# A helical minibinder against an ABM domain-containing protein

The surface that this binder covers on its target, an ABM domain-containing protein, runs along a helical stretch and onto a neighbouring strand, mixing nonpolar side chains with glutamines and acidic residues. All structures and binding outcomes described here are computed rather than measured.

Target sequence: MSEKIYCVASFKPKPGKEEAVFKALQGLEPNAHREDACIHYTVTRQIDNPFAQGTSYPIVFHEIWASREEFEAHCQRKEIQDFFAQHVEAPDGDIEDANVCVYTDEPWNFDAPKV

Starting binder sequence: MSSAQLMFGSFKFAHNIRRALEEGKISEKEYEEKREMLKEMILDAMEKAESEVEREALKSLYEKLFER

Predicted starting complex, target first:
Amino acid sequence: MSEKIYCVASFKPKPGKEEAVFKALQGLEPNAHREDACIHYTVTRQIDNPFAQGTSYPIVFHEIWASREEFEAHCQRKEIQDFFAQHVEAPDGDIEDANVCVYTDEPWNFDAPKV
Amino acid sequence: MSSAQLMFGSFKFAHNIRRALEEGKISEKEYEEKREMLKEMILDAMEKAESEVEREALKSLYEKLFER
């Protein structure tokens, strides 16, 4: 069975660029949805929750891919590389920081205890 | 390291060292050394790539970072 990949990509816009960054990220959704292995691909913005503790970046991409191989293929596409080059790497880019976390729902595999 | 980790990490690293240089936290020499280290990492990954699709994606990454 293919190993599903869950991705949480968090984005910190530069001050005043929140809407521009959100819209640019939304623009990636149509082509990703055409990829057969894309199970979920949606950008969200944080809303108030009075019981939340700590802080997080205000914009998060939620992704689920059918396999690790298909997730890797998505990440290598020209549109994705162009987005990061333009918005993260470029000096005039609208994103101050991005953090891409990748997860599996496979069980933990602990080492055997030493005797 | 996966090619996705290298792709995302490379753009973030390039951004971070440019900001460090602009903020005076590293010298121009340190900046150029870190740029060269990143270049070597990508070239090594291209040599070790297991598919032509992966190799072409890494070449595109290299071009976007170093040939613009």

The binder has 68 residues in three helices. Helix 1 crosses the site from target Glu72 to Glu96, passing over Cys75 and Phe84, while helix 3 meets target Gln76, Gln81, Asp82 and Glu89. Each step modifies the best design so far, called the baseline, and is compared with it.

## The faces of helices 1 and 3

The first step changes binder Phe8 to Val, Lys12 to Leu and Leu61 to Thr. The predicted interaction loses strength against the baseline. Phe8 normally rests against target Cys75, Phe84 and Val100, Lys12 forms a salt bridge with target Asp97 and a hydrogen bond to the Ala98 backbone, and Leu61 only grazes target Gln81. The variant cannot be placed reliably, but reduced nonpolar bulk and a missing charge are plausible causes.

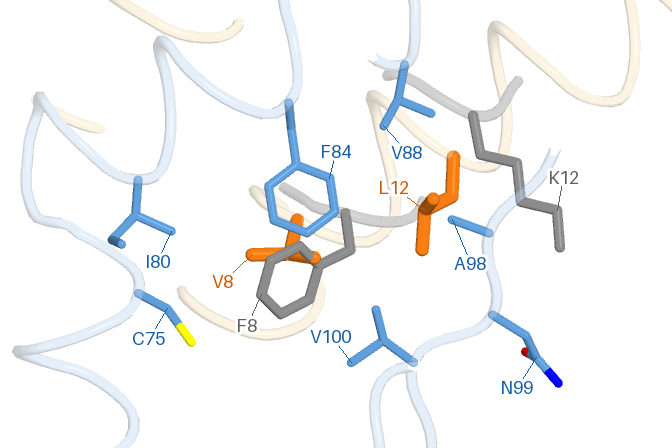
Phe8 to Val and Lys12 to Leu near target Cys75, Phe84, Ala98 and Val100, with old side chains gray, new ones orange and target residues blue. Here and below, any dashes link polar atoms that lie close in one sampled model; the text counts only contacts that most of the models share.

If you change binder Ala14 to Ser and Lys64 to Leu, predicted binding goes up. Ser14 keeps alanine's contact with target Glu89 and adds a hydrogen bond to it. Leu64 gives up a salt bridge with target Asp82 but lies against Gln81 and Ala85, and binder Arg68 also gains contact with Ala85. Either edit could be responsible, and both enter the baseline.

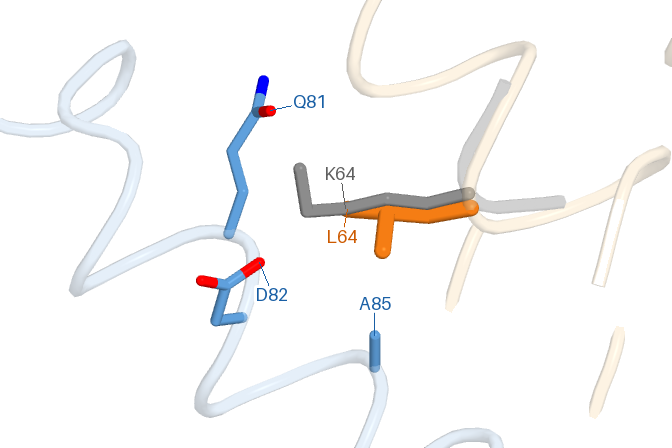
Lys64 to Leu beside target Gln81, Asp82 and Ala85.

For the binder's Ser60 to Asn variant, the computed strength of binding persists at about the same level. Both small polar side chains hydrogen-bond to target Gln81, which suggests that they do the same job. The baseline keeps serine.

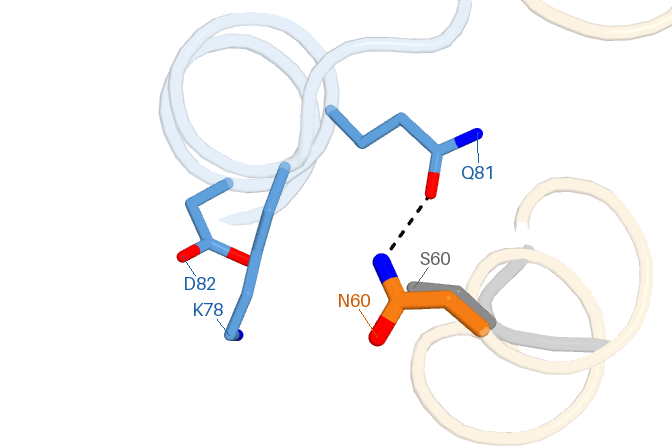
Ser60 to Asn beside target Lys78, Gln81 and Asp82.

The variant with binder Arg19 to Tyr, Leu65 to His and Arg68 to Glu is predicted to bind far worse. In the baseline, these arginines pair with target Glu96 and Glu89 respectively, and Leu65 also touches Glu89. No dependable bound structure emerges, though removing positive charges and adding a negative one probably suits this acidic patch poorly.

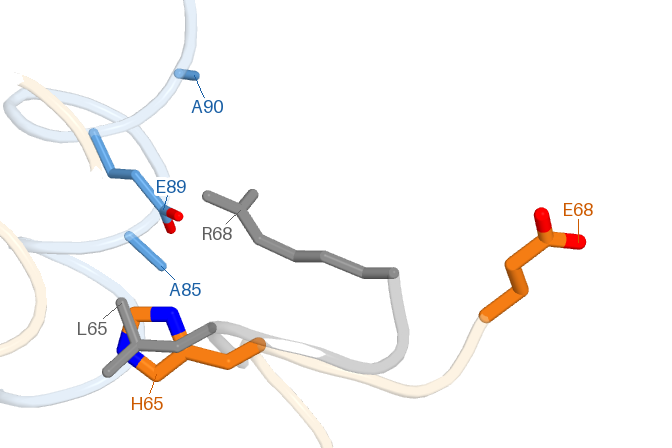
Arg68 to Glu and Leu65 to His near target Ala85, Glu89 and Ala90.

Following the binder edits Ala4 to Gln, Phe11 to Ala and Ala57 to Asp, modelled affinity turns out much lower. The Phe11 ring spans target Gln81, Phe84, Ala85 and Glu89, which a methyl group cannot do. Ala4 and Ala57 sit against target Cys75 and Gln76, where larger groups may fit badly. With the variant's placement uncertain, these effects cannot be separated.

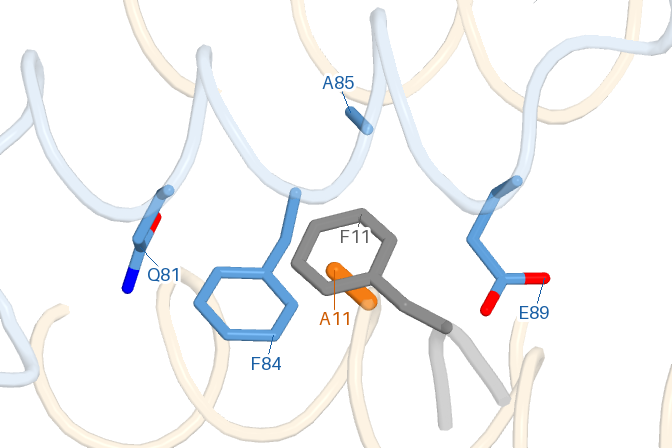
Phe11 to Ala among target Gln81, Phe84, Ala85 and Glu89.

## Along helix 1, between the target's strand and its Glu72

Swap binder His15 to Met and the design ends up a stronger predicted binder. Histidine hydrogen-bonds to the backbone of target Val88 and Glu96, whereas methionine settles against Val88, and binder Arg19 now reaches the Glu96 backbone. A flexible nonpolar chain apparently suits this spot, perhaps helped by its neighbour taking over a polar contact. Met15 is carried forward.

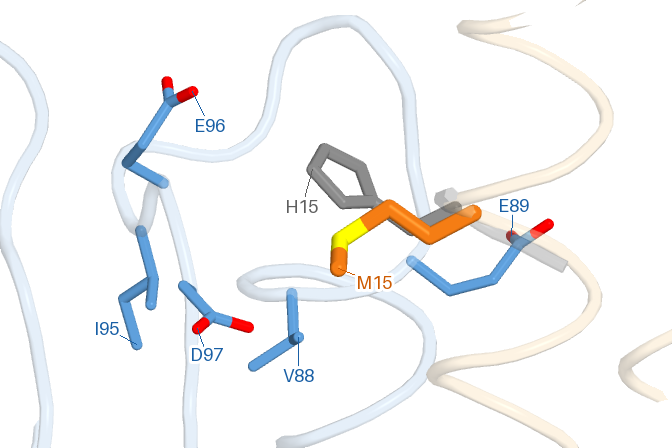
His15 to Met near target Val88, Ile95 and Glu96.

With binder Ser3 to Pro, Ser60 to Ala and Arg68 to Gln, the modelled interaction loses a great deal of strength. The hydrogen bonds from Ser3 to target Glu72 and Gln76 vanish, as does that from Ser60 to target Gln81. Proline has neither a hydroxyl nor a backbone NH to donate. Binder Arg68 only brushes target Ala85 in this baseline, so the serine edits are the likelier causes.

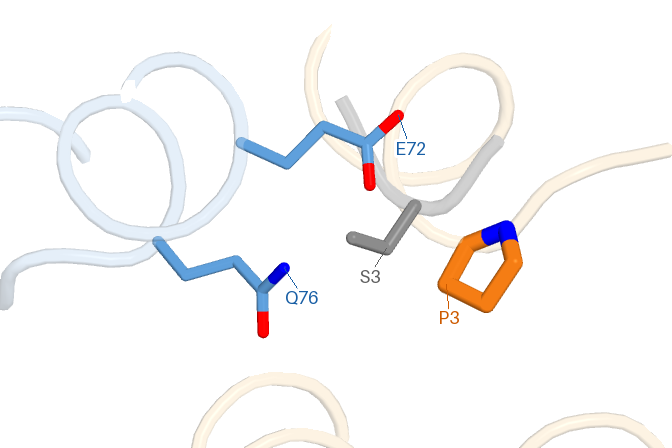
Ser3 to Pro beside target Glu72 and Gln76.

If you change binder Ser14 to Ala and Met46 to Ile, predicted binding goes down. Alanine still touches target Glu89 but cannot hydrogen-bond to it. Position 46, in helix 2, has no lasting target contact in either form. This points to the serine hydroxyl, although an effect of Ile46 on the binder's fold remains possible.

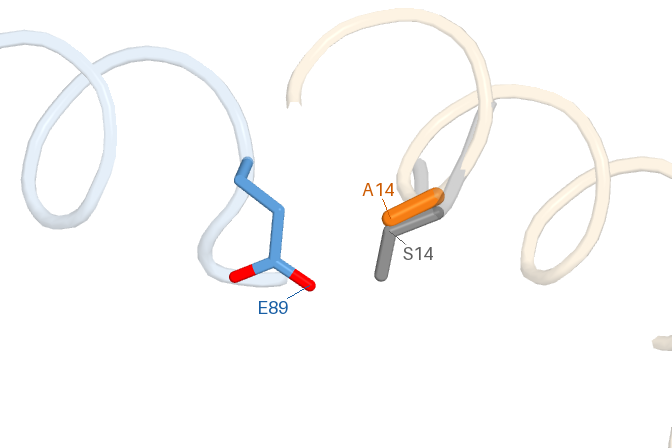
Ser14 to Ala beside target Glu89.

For the binder's Lys12 to Arg variant, the expected strength of binding holds roughly level. Arginine preserves the links to target Asp97 and Ala98 and adds a hydrogen bond to Asn99. Meanwhile, binder Arg19 comes near the similarly charged target Lys14, which may offset any gain. Lys12 stays in the baseline.

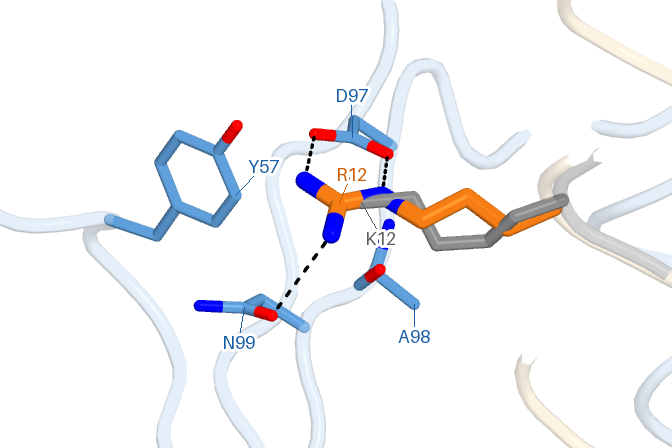
Lys12 to Arg near target Asp97, Ala98 and Asn99.

## Around target Cys75 and Gln81

The variant with binder Ala4 to Phe and Leu64 to Ile is predicted to bind worse. Phe4 reaches target Phe71, Glu72, Cys75 and Val102, but the backbone hydrogen bond to Glu72 disappears. Ile64 keeps target Gln81 and loses Ala85. The ring's wider contact seemingly fails to repay these losses.

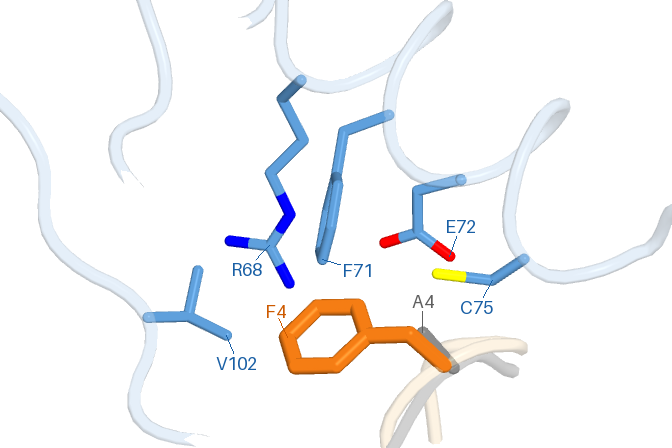
Ala4 to Phe among target Phe71, Glu72, Cys75 and Val102.

Following the binder edits Met7 to Tyr and Phe11 to Lys, computed affinity turns out far lower. Met7 and Phe11 together cover a target patch that includes Cys75, Gln81 and Phe84. The variant has no trustworthy placement, but a charge beside Phe84, or a rigid ring replacing pliable methionine, could disrupt that packing.

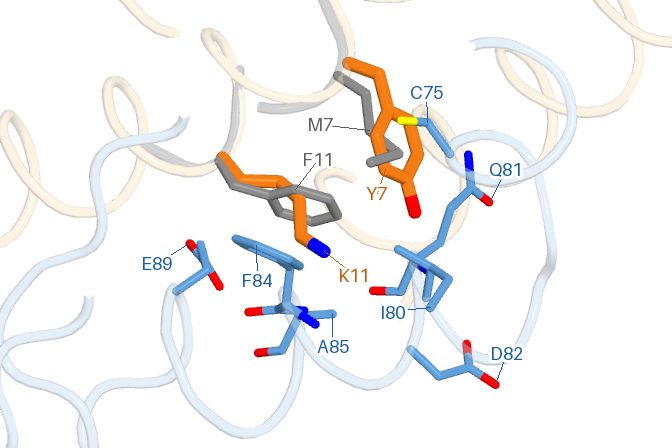
Phe11 to Lys and Met7 to Tyr, overlaid on the baseline's pose, near target Cys75, Gln81 and Phe84.

Swap binder Ala4 to Asn, Phe11 to Ser and Ser60 to Tyr, and the design ends up a much weaker predicted binder. Ser11 retains only target Glu89 among the ring's partners, and binder positions 2 to 4 lose their hydrogen bonds to target Glu72. Tyr60 trades a hydrogen bond to target Gln81 for one to Asp82 and packs more widely, apparently too little compensation.

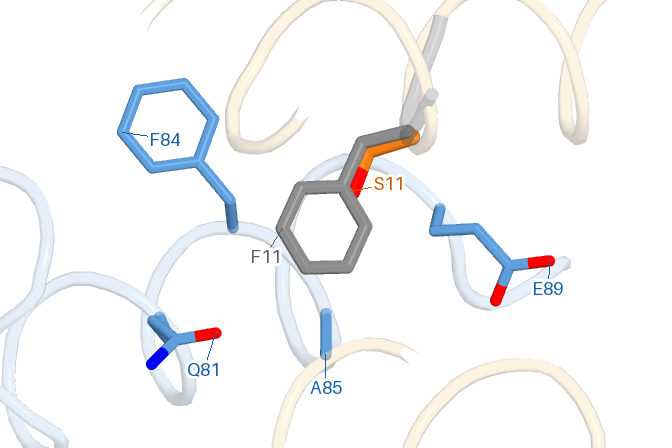
Phe11 to Ser among target Gln81, Phe84, Ala85 and Glu89.

## The target helices, from Glu72 to Glu89

With binder Ala4 to Ser, Val53 to Phe and Ser60 to Asn, the predicted interaction gains strength over the baseline. Ser4 keeps alanine's contacts and adds a side-chain hydrogen bond to target Glu72. Phe53 lies against target Ala73 and Gln76, where valine hardly reaches Gln76. Since Asn60 alone makes little difference, the other two edits are the probable contributors. All three are retained.

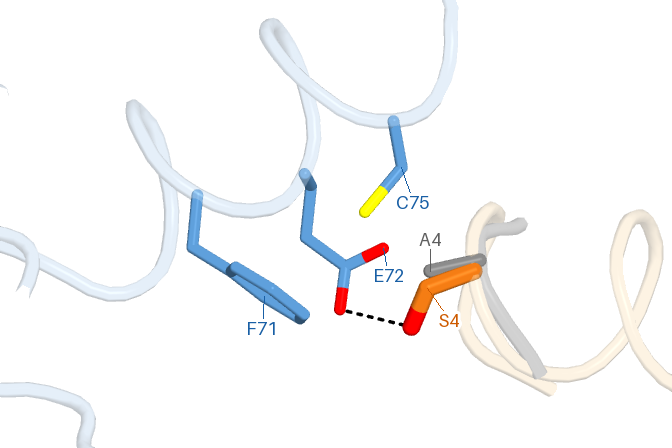
Ala4 to Ser beside target Phe71, Glu72 and Cys75.

If you change binder Leu6 to Phe, Glu23 to Ala and Glu54 to Gln, modelled binding goes up. The contacts do not explain this: positions 6 and 23 have no persistent target partner, and position 54 only skims target Gln76 either way. Binder Met15 gains contact with target Glu89, while Ser3 loses its side-chain hydrogen bonds. Shedding negative charge may help against an acidic site. These edits join the baseline.

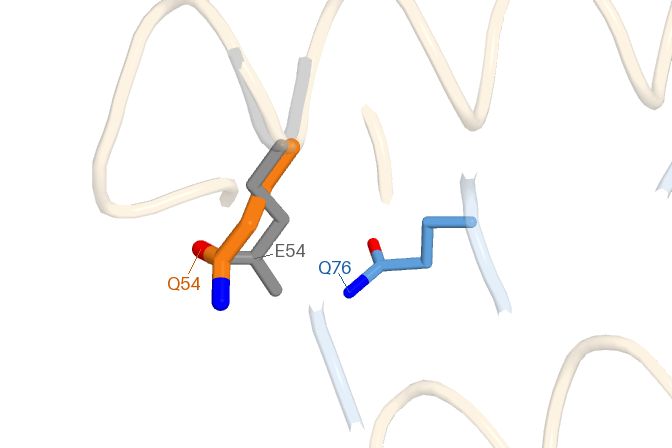
Glu54 to Gln beside target Gln76.

For the variant with binder Ala57 to Val and Leu65 to Met, the predicted strength of binding shrinks sharply. Position 57 still meets target Gln76 and Gln81, and position 65 still meets Glu89. Elsewhere, binder Asn60 gains a bond to target Asp82, but Phe11 loses target Gln81, Phe53 loses Ala73, and Ser3 loses its backbone bond to Glu72. The bulkier valine may nudge the binder out of place.

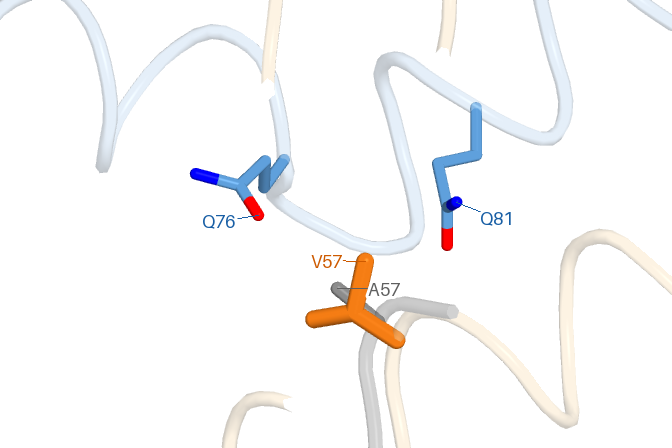
Ala57 to Val beside target Gln76 and Gln81.

The variant with binder Gln54 to Trp, Leu64 to Val and Arg68 to Met is expected to bind far worse. Trp54 rests on target Gln76 and binder Ser3 regains hydrogen bonds, while position 68 stays disengaged. However, the shorter Val64 loses target Gln81, and binder Arg18 loses a salt bridge with target Glu89. These losses may contribute, though the mixed changes do not clearly explain so large a drop.

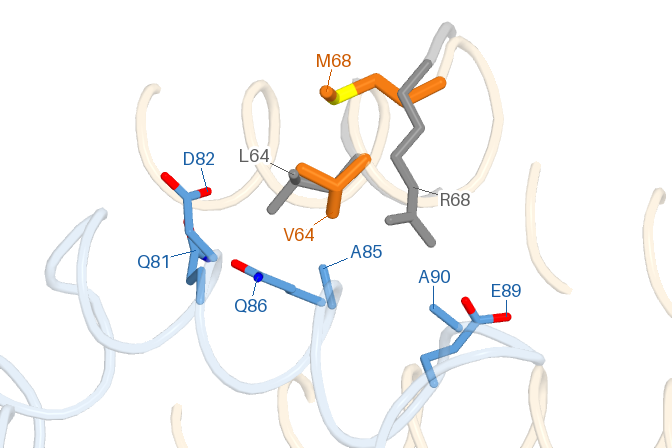
Leu64 to Val and Arg68 to Met near target Gln81, Ala85 and Glu89.

Following the binder edits Phe8 to Gly, Phe53 to Tyr and Leu61 to Phe, computed affinity turns out much lower. No reliable complex is obtained. Glycine removes the ring that covers target Cys75, Phe84 and Val100, a likely cost, though the new hydroxyl near target Ala73 and Gln76 or added bulk near Gln81 may also matter.

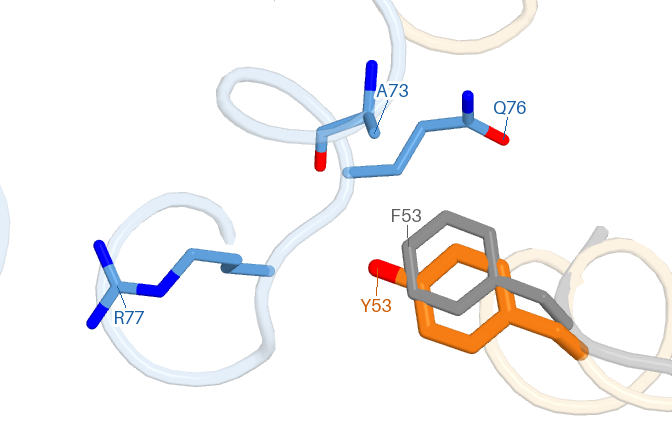
Phe53 to Tyr, overlaid on the baseline's pose, near target Ala73, Gln76 and Arg77.

Swap binder Phe11 to Tyr and the design ends up a weaker predicted binder. The ring still meets target Phe84, Ala85 and Glu89, but its packing against Gln81 gives way to a hydrogen bond with that residue's backbone. The bond may not repay the cost of fitting a hydroxyl there and stripping away its water. The baseline keeps phenylalanine.

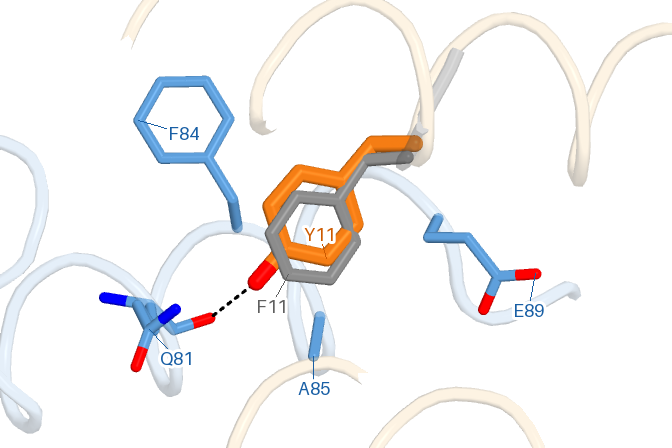
Phe11 to Tyr among target Gln81, Phe84, Ala85 and Glu89.

## The whole interface

The best design carries Ala4 to Ser, Leu6 to Phe, Ala14 to Ser, His15 to Met, Glu23 to Ala, Val53 to Phe, Glu54 to Gln, Ser60 to Asn and Lys64 to Leu. It is predicted to bind far better than the start, with a confidently modelled interface.

Final binder sequence: MSSSQFMFGSFKFSMNIRRALEAGKISEKEYEEKREMLKEMILDAMEKAESEFQREALKNLYELLFER

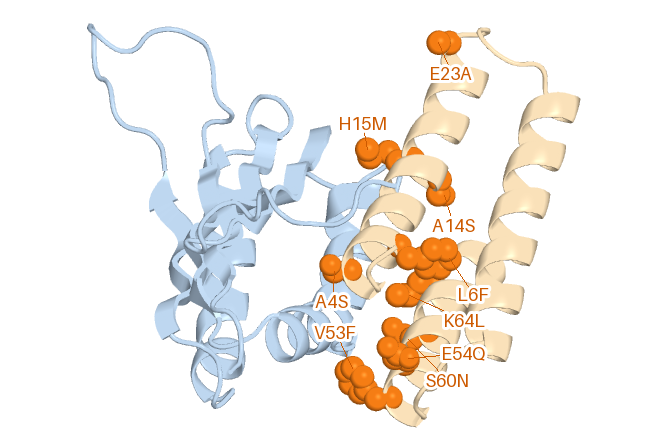
The final complex, with the target pale blue, the binder pale orange and side chains that differ from the start as orange spheres.

The predictions favor a nonpolar face on binder helix 1, with Met7, Phe8, Phe11 and Met15 covering target Cys75, Phe84, Val88 and Val100. Single edits support methionine over histidine at position 15 and phenylalanine over tyrosine at 11. Most other preferences are inferred from grouped edits and are less certain.

Around that face, they favor partners for the target's acids: serines at binder positions 2 to 4 for Glu72, serine at 14 and arginine at 18 for Glu89, lysine or arginine at 12 for Asp97, and arginine at 19 for Glu96. On helix 3, they favor phenylalanine at 53 and a small alanine at 57 against target Gln76, serine or asparagine at 60 for Gln81, and leucine at 64 across Gln81 and Ala85.

The predictions argue against stripping the rings from binder positions 8 and 11, placing proline at 3 or bulk at 4 and 57, using β-branched residues at 64, and making the binder more negative near the acidic patch. They reward a new contact mainly when the central packing survives alongside it.